Target, a DUF3039 domain-containing protein from Streptacidiphilus: MSGYELRAQHEAADPVGRETTRWHVLRQGAFVAMCGYRIDPVADTRPIADVHAIAPECRCLQCWQWWDAVEEVWAEGSPREPEP

Starting design, a 94-residue minibinder: GEHEEEFLSAAESRSALRMMIEFFERLLEASPEEKHEMLQEFYREIGGLIPEEFKRELQELVEESKKMSPQEIISGFNRIFLRFFREYRRRRRQ

Modelled complex:
Amino acid sequence: MSGYELRAQHEAADPVGRETTRWHVLRQGAFVAMCGYRIDPVADTRPIADVHAIAPECRCLQCWQWWDAVEEVWAEGSPREPEP
Amino acid sequence: GEHEEEFLSAAESRSALRMMIEFFERLLEASPEEKHEMLQEFYREIGGLIPEEFKRELQELVEESKKMSPQEIISGFNRIFLRFFREYRRRRRQ
């Protein structure tokens, strides 16, 4: 679980002038995200603890699917969704 | 099961998924020329521990990896992993 971090991909300019940021999950110090995307070495970094604080629209889907799998695999078998 | 193929127990599935996560971490750090050999070794290690469908997909990736870029290898493995995880999750929810 430890040894991961979040790093930002600054996407192409928004015509409205609003910056768009896509966050990825990476091994700490790595430059290739779990989704295979190569991250800029100087990209902004956030601790993995912030993973749930990232706005859903700013999340790399494949990275969050990977992280969701990691969290579930390491968690004890406790249901997280409503029963029937 | 319905198709003779038996899916793993929850504990077995979690164990296999953990092996895949740990392997993926090493795969990402490995040099490009190491990745093919690592896949072969991992296939030998995990092949008997996962359902035949996923074993076959992994074998196919190993064979193709000689001609793949490092990013293609990473993407291919991730795809197999996520498919396995989704099947695991689906069966636990049923």

The site centred on a target helix bearing the hydrophobic Trp66, Ala69, Val70, Val73 and Trp74 and the acidic Asp68 and Glu72. Beside it lay Tyr4, Arg27 and a loop containing Met34. The binder met this surface with helix 1, including Arg18, Ile21 and Glu25, and helix 4, including Phe81, Phe85 and Arg89. Every structure and outcome here was computed, and none was measured.

The first variant combined Glu22→Arg, Phe24→Gln, Leu28→Val and Glu29→Gln, and its predicted affinity was higher. Gln24 traded packing on target Met34 and Trp66 for a hydrogen bond to the Met34 backbone, a natural partner for an amide. Val28 packed on target Val32 as well as Met34, while Gln29 gave up a salt bridge to target Arg27. No single mutation could be credited, and all four were carried forward.

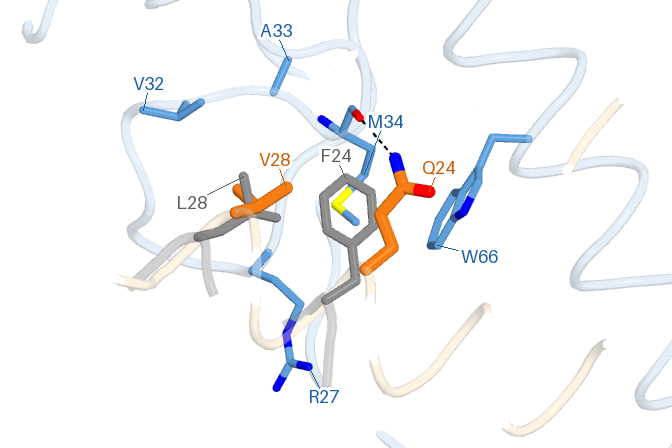
Leu28→Val and Phe24→Gln near target Val32, Met34 and Trp66, with old side chains gray, new ones orange and target residues blue. Only one of the repeated predictions is pictured each time, with dashes for its possible hydrogen bonds; the text goes by what most predictions agree on, which may be fewer bonds.

Arg18→Glu, in helix 1, ranked worse than the best design so far. The arginine had hydrogen-bonded to the backbone of target Val73 and packed on Val73, Trp74 and Gly77; glutamate kept only the Val73 packing. A shorter, negative side chain probably suited the end of this acidic helix poorly.

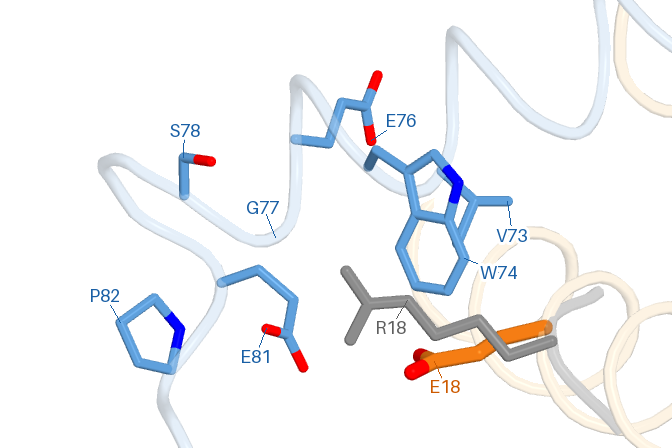
Arg18→Glu beside target Val73, Trp74 and Gly77.

With Asn78→Ser and Tyr88→Trp in helix 4, predicted binding was improved. Ser78 lost the asparagine's hydrogen bond to target Gln62, but Trp88 packed on target Glu72 and Val73, whereas the tyrosine had only grazed Glu76. The larger ring may have helped, though it was not tested alone. Both mutations were kept.

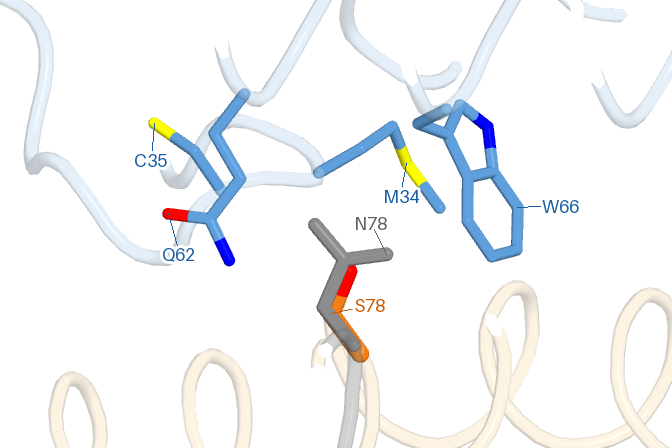
Asn78→Ser near target Met34, Gln62 and Trp66.

A variant with Phe7→His, Arg22→Gln, Phe81→Met and Phe85→Ala was far less likely to bind, by the model. Phe85 had covered target Ala69, Glu72 and Val73, but alanine scarcely reached Ala69. Met81 held target Trp66 and lost Ala69, Gln22 loosened from target Trp74, and position 7 made no lasting contact. Stripping both rings from the target helix was a plausible cause.

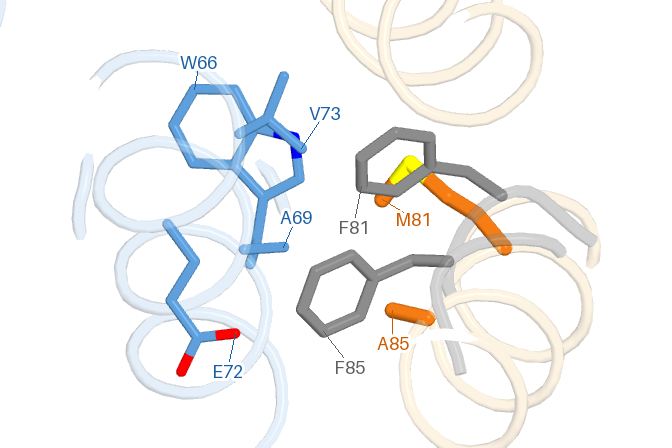
Phe85→Ala and Phe81→Met against target Trp66, Ala69, Glu72 and Val73.

Together, Arg18→Ser and Ile21→Trp were predicted to be harmful. Serine lost the arginine's hydrogen bond and packing. Trp21 reached target Trp66 and Trp74 and kept Val70, but left Val73, so both positions loosened their hold on that valine.

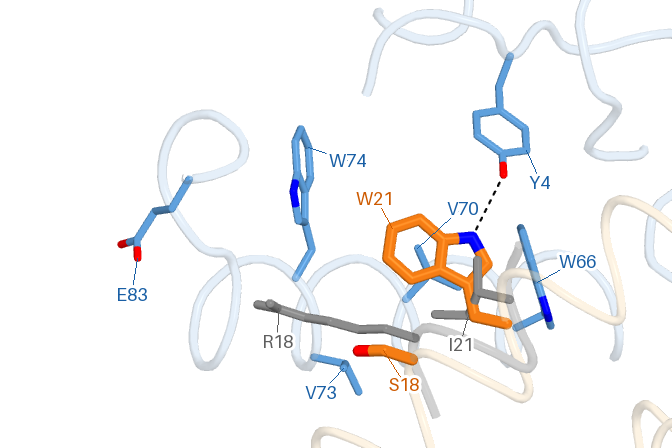
Ile21→Trp and Arg18→Ser near target Trp66, Val70, Val73 and Trp74.

Leu82→Phe left predicted binding essentially unchanged. Either side chain packed on target Gln65, so the ring found no new partner. Leucine stayed.

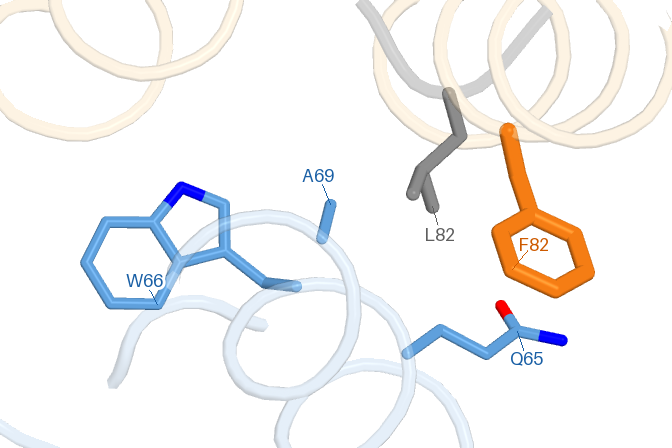
Leu82→Phe beside target Gln65, Trp66 and Ala69.

Pairing Gln29→Asn with Phe85→Leu gave a much lower predicted affinity. Position 29 only brushed the target in either form. Leu85 kept target Ala69 but lost Glu72 and Val73, the clearest difference, although its share of the effect was not isolated.

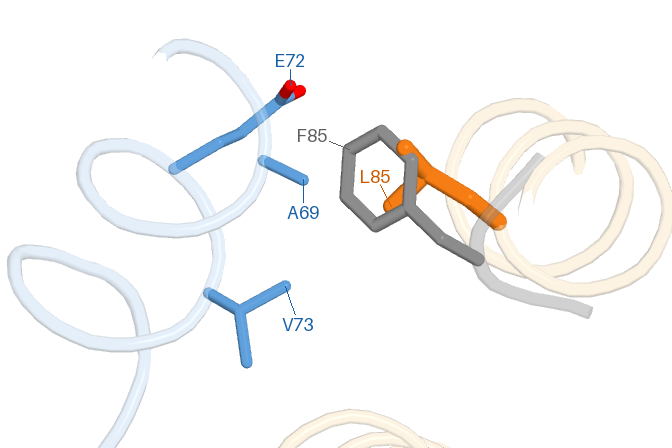
Phe85→Leu facing target Ala69, Glu72 and Val73.

Leu17→Met and Ile74→Val were predicted to be harmless, but were not adopted. Met17 still packed on target Val73, and Val74 on target Val32 and Gly36. Similar hydrophobic side chains apparently did the same jobs.

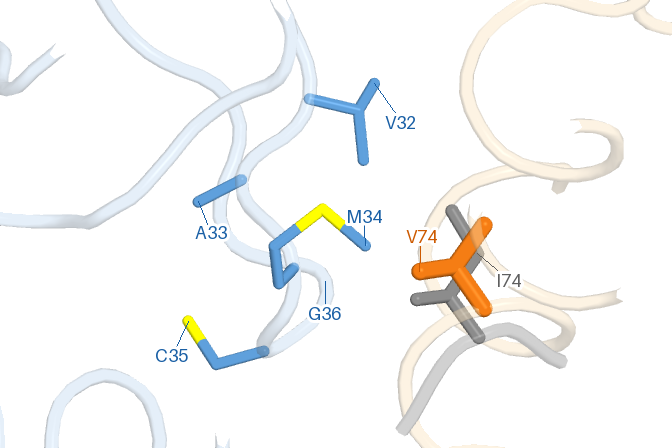
Ile74→Val against the target loop from Val32 to Gly36.

Ser75→Asp, in helix 4, ranked better and joined the best design so far. Both residues made only glancing contact with target Cys35 and Gln62. Elsewhere, binder Glu25 gained packing on target Met34 and binder Val28 on target Val32, but the aspartate's own contacts did not explain the gain.

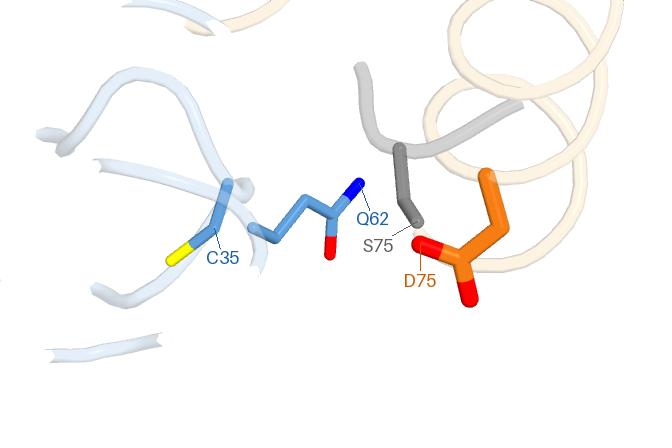
Ser75→Asp near target Cys35 and Gln62.

After Arg22→Ala and Arg92→Leu, predicted affinity was about the same. Arg22 had hydrogen-bonded to target Tyr4 and packed on Trp74, but also sat near the positive Arg27. Alanine removed attraction and repulsion alike, which may have cancelled out. Position 92 had no steady contact either way. Neither mutation was retained.

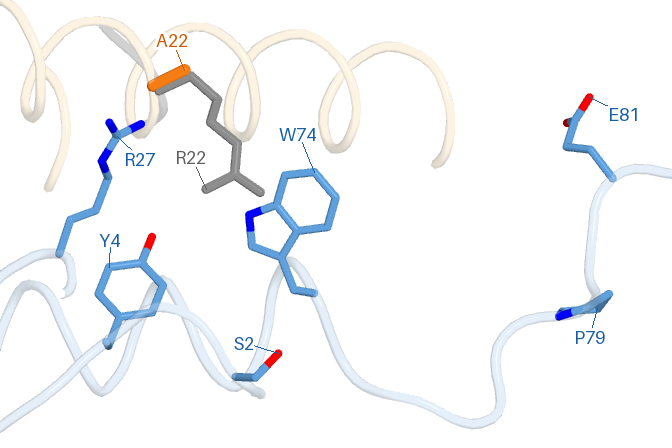
Arg22→Ala near target Tyr4, Arg27 and Trp74.

The combination of Arg18→Tyr, Ile21→Leu, Ile74→Gln and Arg89→Asn ranked far worse. Tyr18 kept its packing but lost the backbone hydrogen bond, and Leu21 lost target Val73 and Trp74. Gln74 slackened against target Gly36, while neutral Asn89 gave up salt bridges to target Asp68 and Glu72. Any of these losses could have contributed.

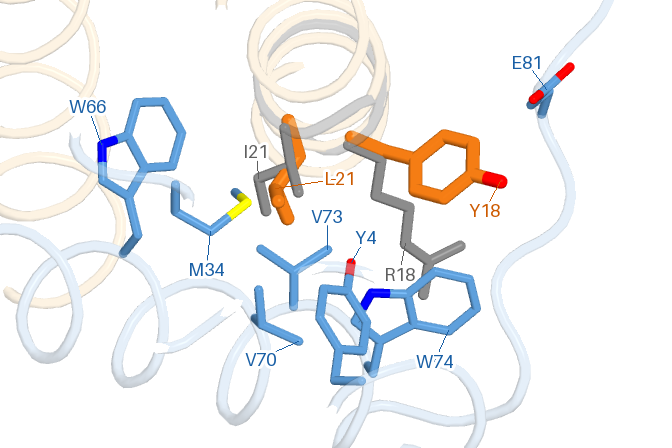
Ile21→Leu and Arg18→Tyr near target Trp66, Val70, Val73 and Trp74.

Predicted binding under Arg18→Ser, Ile21→Val, Arg22→Met and Arg92→Met was reduced. Ser18 hardly touched target Val73, and the smaller Val21 held target Trp66 and Val70 but lost Val73 and Trp74. Neither methionine made steady contact. Since positions 22 and 92 had tolerated change, the losses at 18 and 21 were the likelier cause.

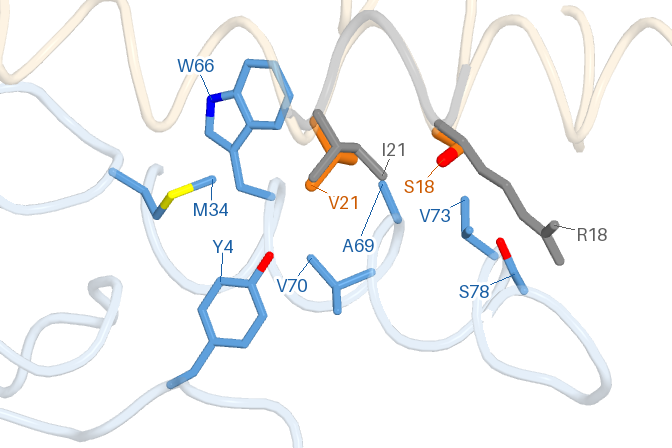
Ile21→Val and Arg18→Ser near target Trp66, Val70 and Val73.

Phe81→Tyr with Phe85→Leu ranked about level with the best design so far, and was not kept. Tyr81 only skimmed target Trp66 and Ala69, and Leu85 again held just Ala69. Binder Ile21 gained contacts with those two target residues, perhaps compensating. Leucine at 85 was therefore not always costly.

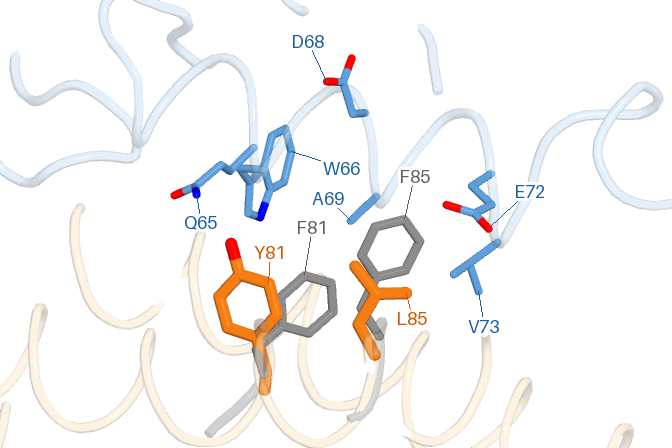
Phe85→Leu and Phe81→Tyr along target Trp66, Ala69, Glu72 and Val73.

A variant carrying Gln29→Ile and Phe85→Arg was less likely to bind, by the model. Arg85 formed a salt bridge with target Glu72 and packed on Asp68 and Ala69, but lost Val73. Ile29 lost the glutamine's packing on target Ala30. The new charge pair seemingly could not offset the lost packing.

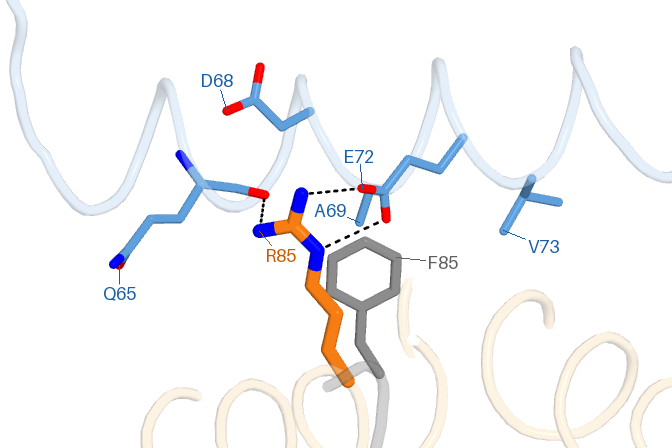
Phe85→Arg near target Asp68, Ala69, Glu72 and Val73.

For Gln29→Glu, Phe77→His, Ile80→Thr and Phe85→Leu, predicted affinity was lower. Glu29 gained hydrogen bonds to the backbone of target Phe31 and Val32, His77 still packed on target Trp66, and position 80 stayed off the interface. Leu85's shorter reach and the more polar residue against Trp66 may have outweighed the new bonds.

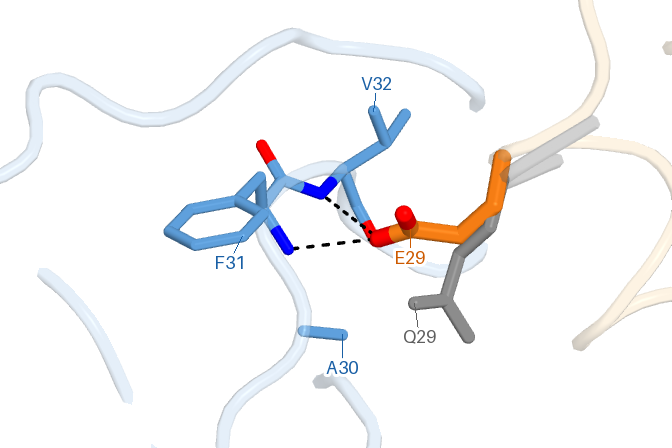
Gln29→Glu beside target Ala30, Phe31 and Val32.

Met20→Val, Gln24→Asp, Leu82→Phe and Phe85→Asn were together predicted to be very harmful. The model could not place this binder reliably, so new contacts were unknown. Aspartate lacks the donor group with which Gln24 could bond to the target's Met34 backbone, and asparagine lacks Phe85's broad hydrophobic face; either might have mattered.

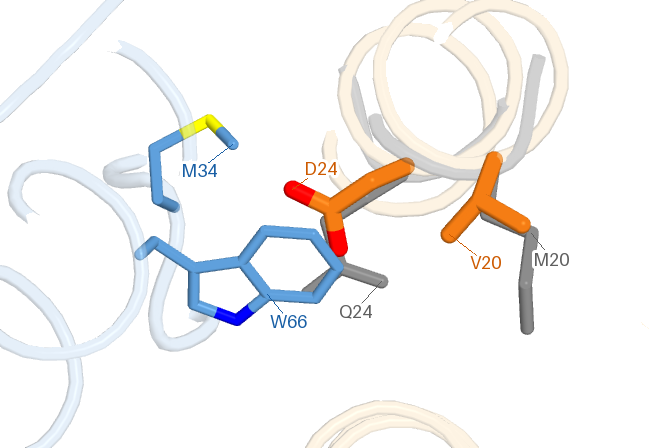
Gln24→Asp and Met20→Val near target Met34 and Trp66, with the variant laid onto the earlier design's pose.

Phe85→Tyr alone made no real difference to predicted binding. Tyrosine covered the same target residues, Ala69, Glu72 and Val73, suggesting that the ring did the work and the hydroxyl added little. Phenylalanine remained.

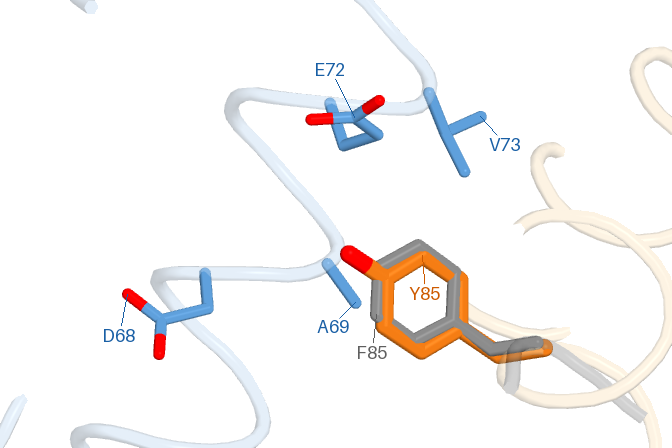
Phe85→Tyr over target Ala69, Glu72 and Val73.

With Leu17→Asn, Arg18→Lys, Phe81→Ile and Arg92→Ile, the design ranked far worse. Its placement was too uncertain to read contacts from. Leu17 and Arg18 had both packed on target Val73, and Phe81 on target Trp66 and Ala69, so disturbing both binder helices at once may have been too much.

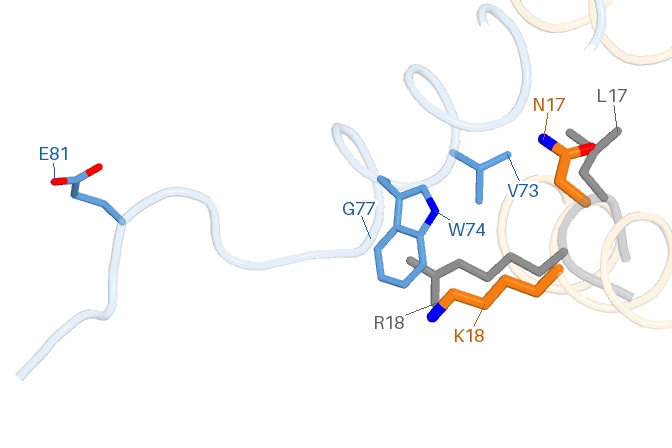
Arg18→Lys and Leu17→Asn near target Val73, Trp74 and Gly77.

The best design overall was the one completed by Ser75→Asp: GEHEEEFLSAAESRSALRMMIRFQERLVQASPEEKHEMLQEFYREIGGLIPEEFKRELQELVEESKKMSPQEIIDGFSRIFLRFFREWRRRRRQ

It also carried Glu22→Arg, Phe24→Gln, Leu28→Val, Glu29→Gln, Asn78→Ser and Tyr88→Trp. It ranked far better than the starting design, with a confidently predicted interface.

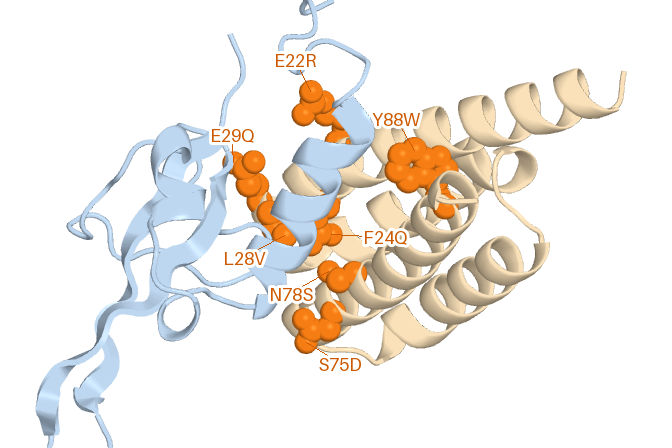
The whole final complex, with the target pale blue, the binder pale orange and side chains that differ from the start as orange spheres.

For this target, the predictions favor hydrophobic cover of its helix from Trp66 to Trp74, especially around Val73. On binder helix 1, that meant leucine or methionine at 17, isoleucine at 21 and arginine at 18, though alternatives at 21 were only tried alongside changes at 18. On helix 4, it meant aromatic rings at 77, 81 and 88, and phenylalanine or tyrosine at 85, where leucine was unreliable.

Around that core, the favored design paired binder Glu25 with target Arg27, and binder Arg89 with target Asp68 and Glu72. It met the target's Met34 loop with glutamine at 24 and aliphatic residues at 28 and 74, and aspartate was preferred to serine at 75. Positions 22, 82 and 92 tolerated substitution. The predictions argue against glutamate at 18 and, less directly, against serine there, small or strongly polar residues at 85, and trading core packing for new polar bonds.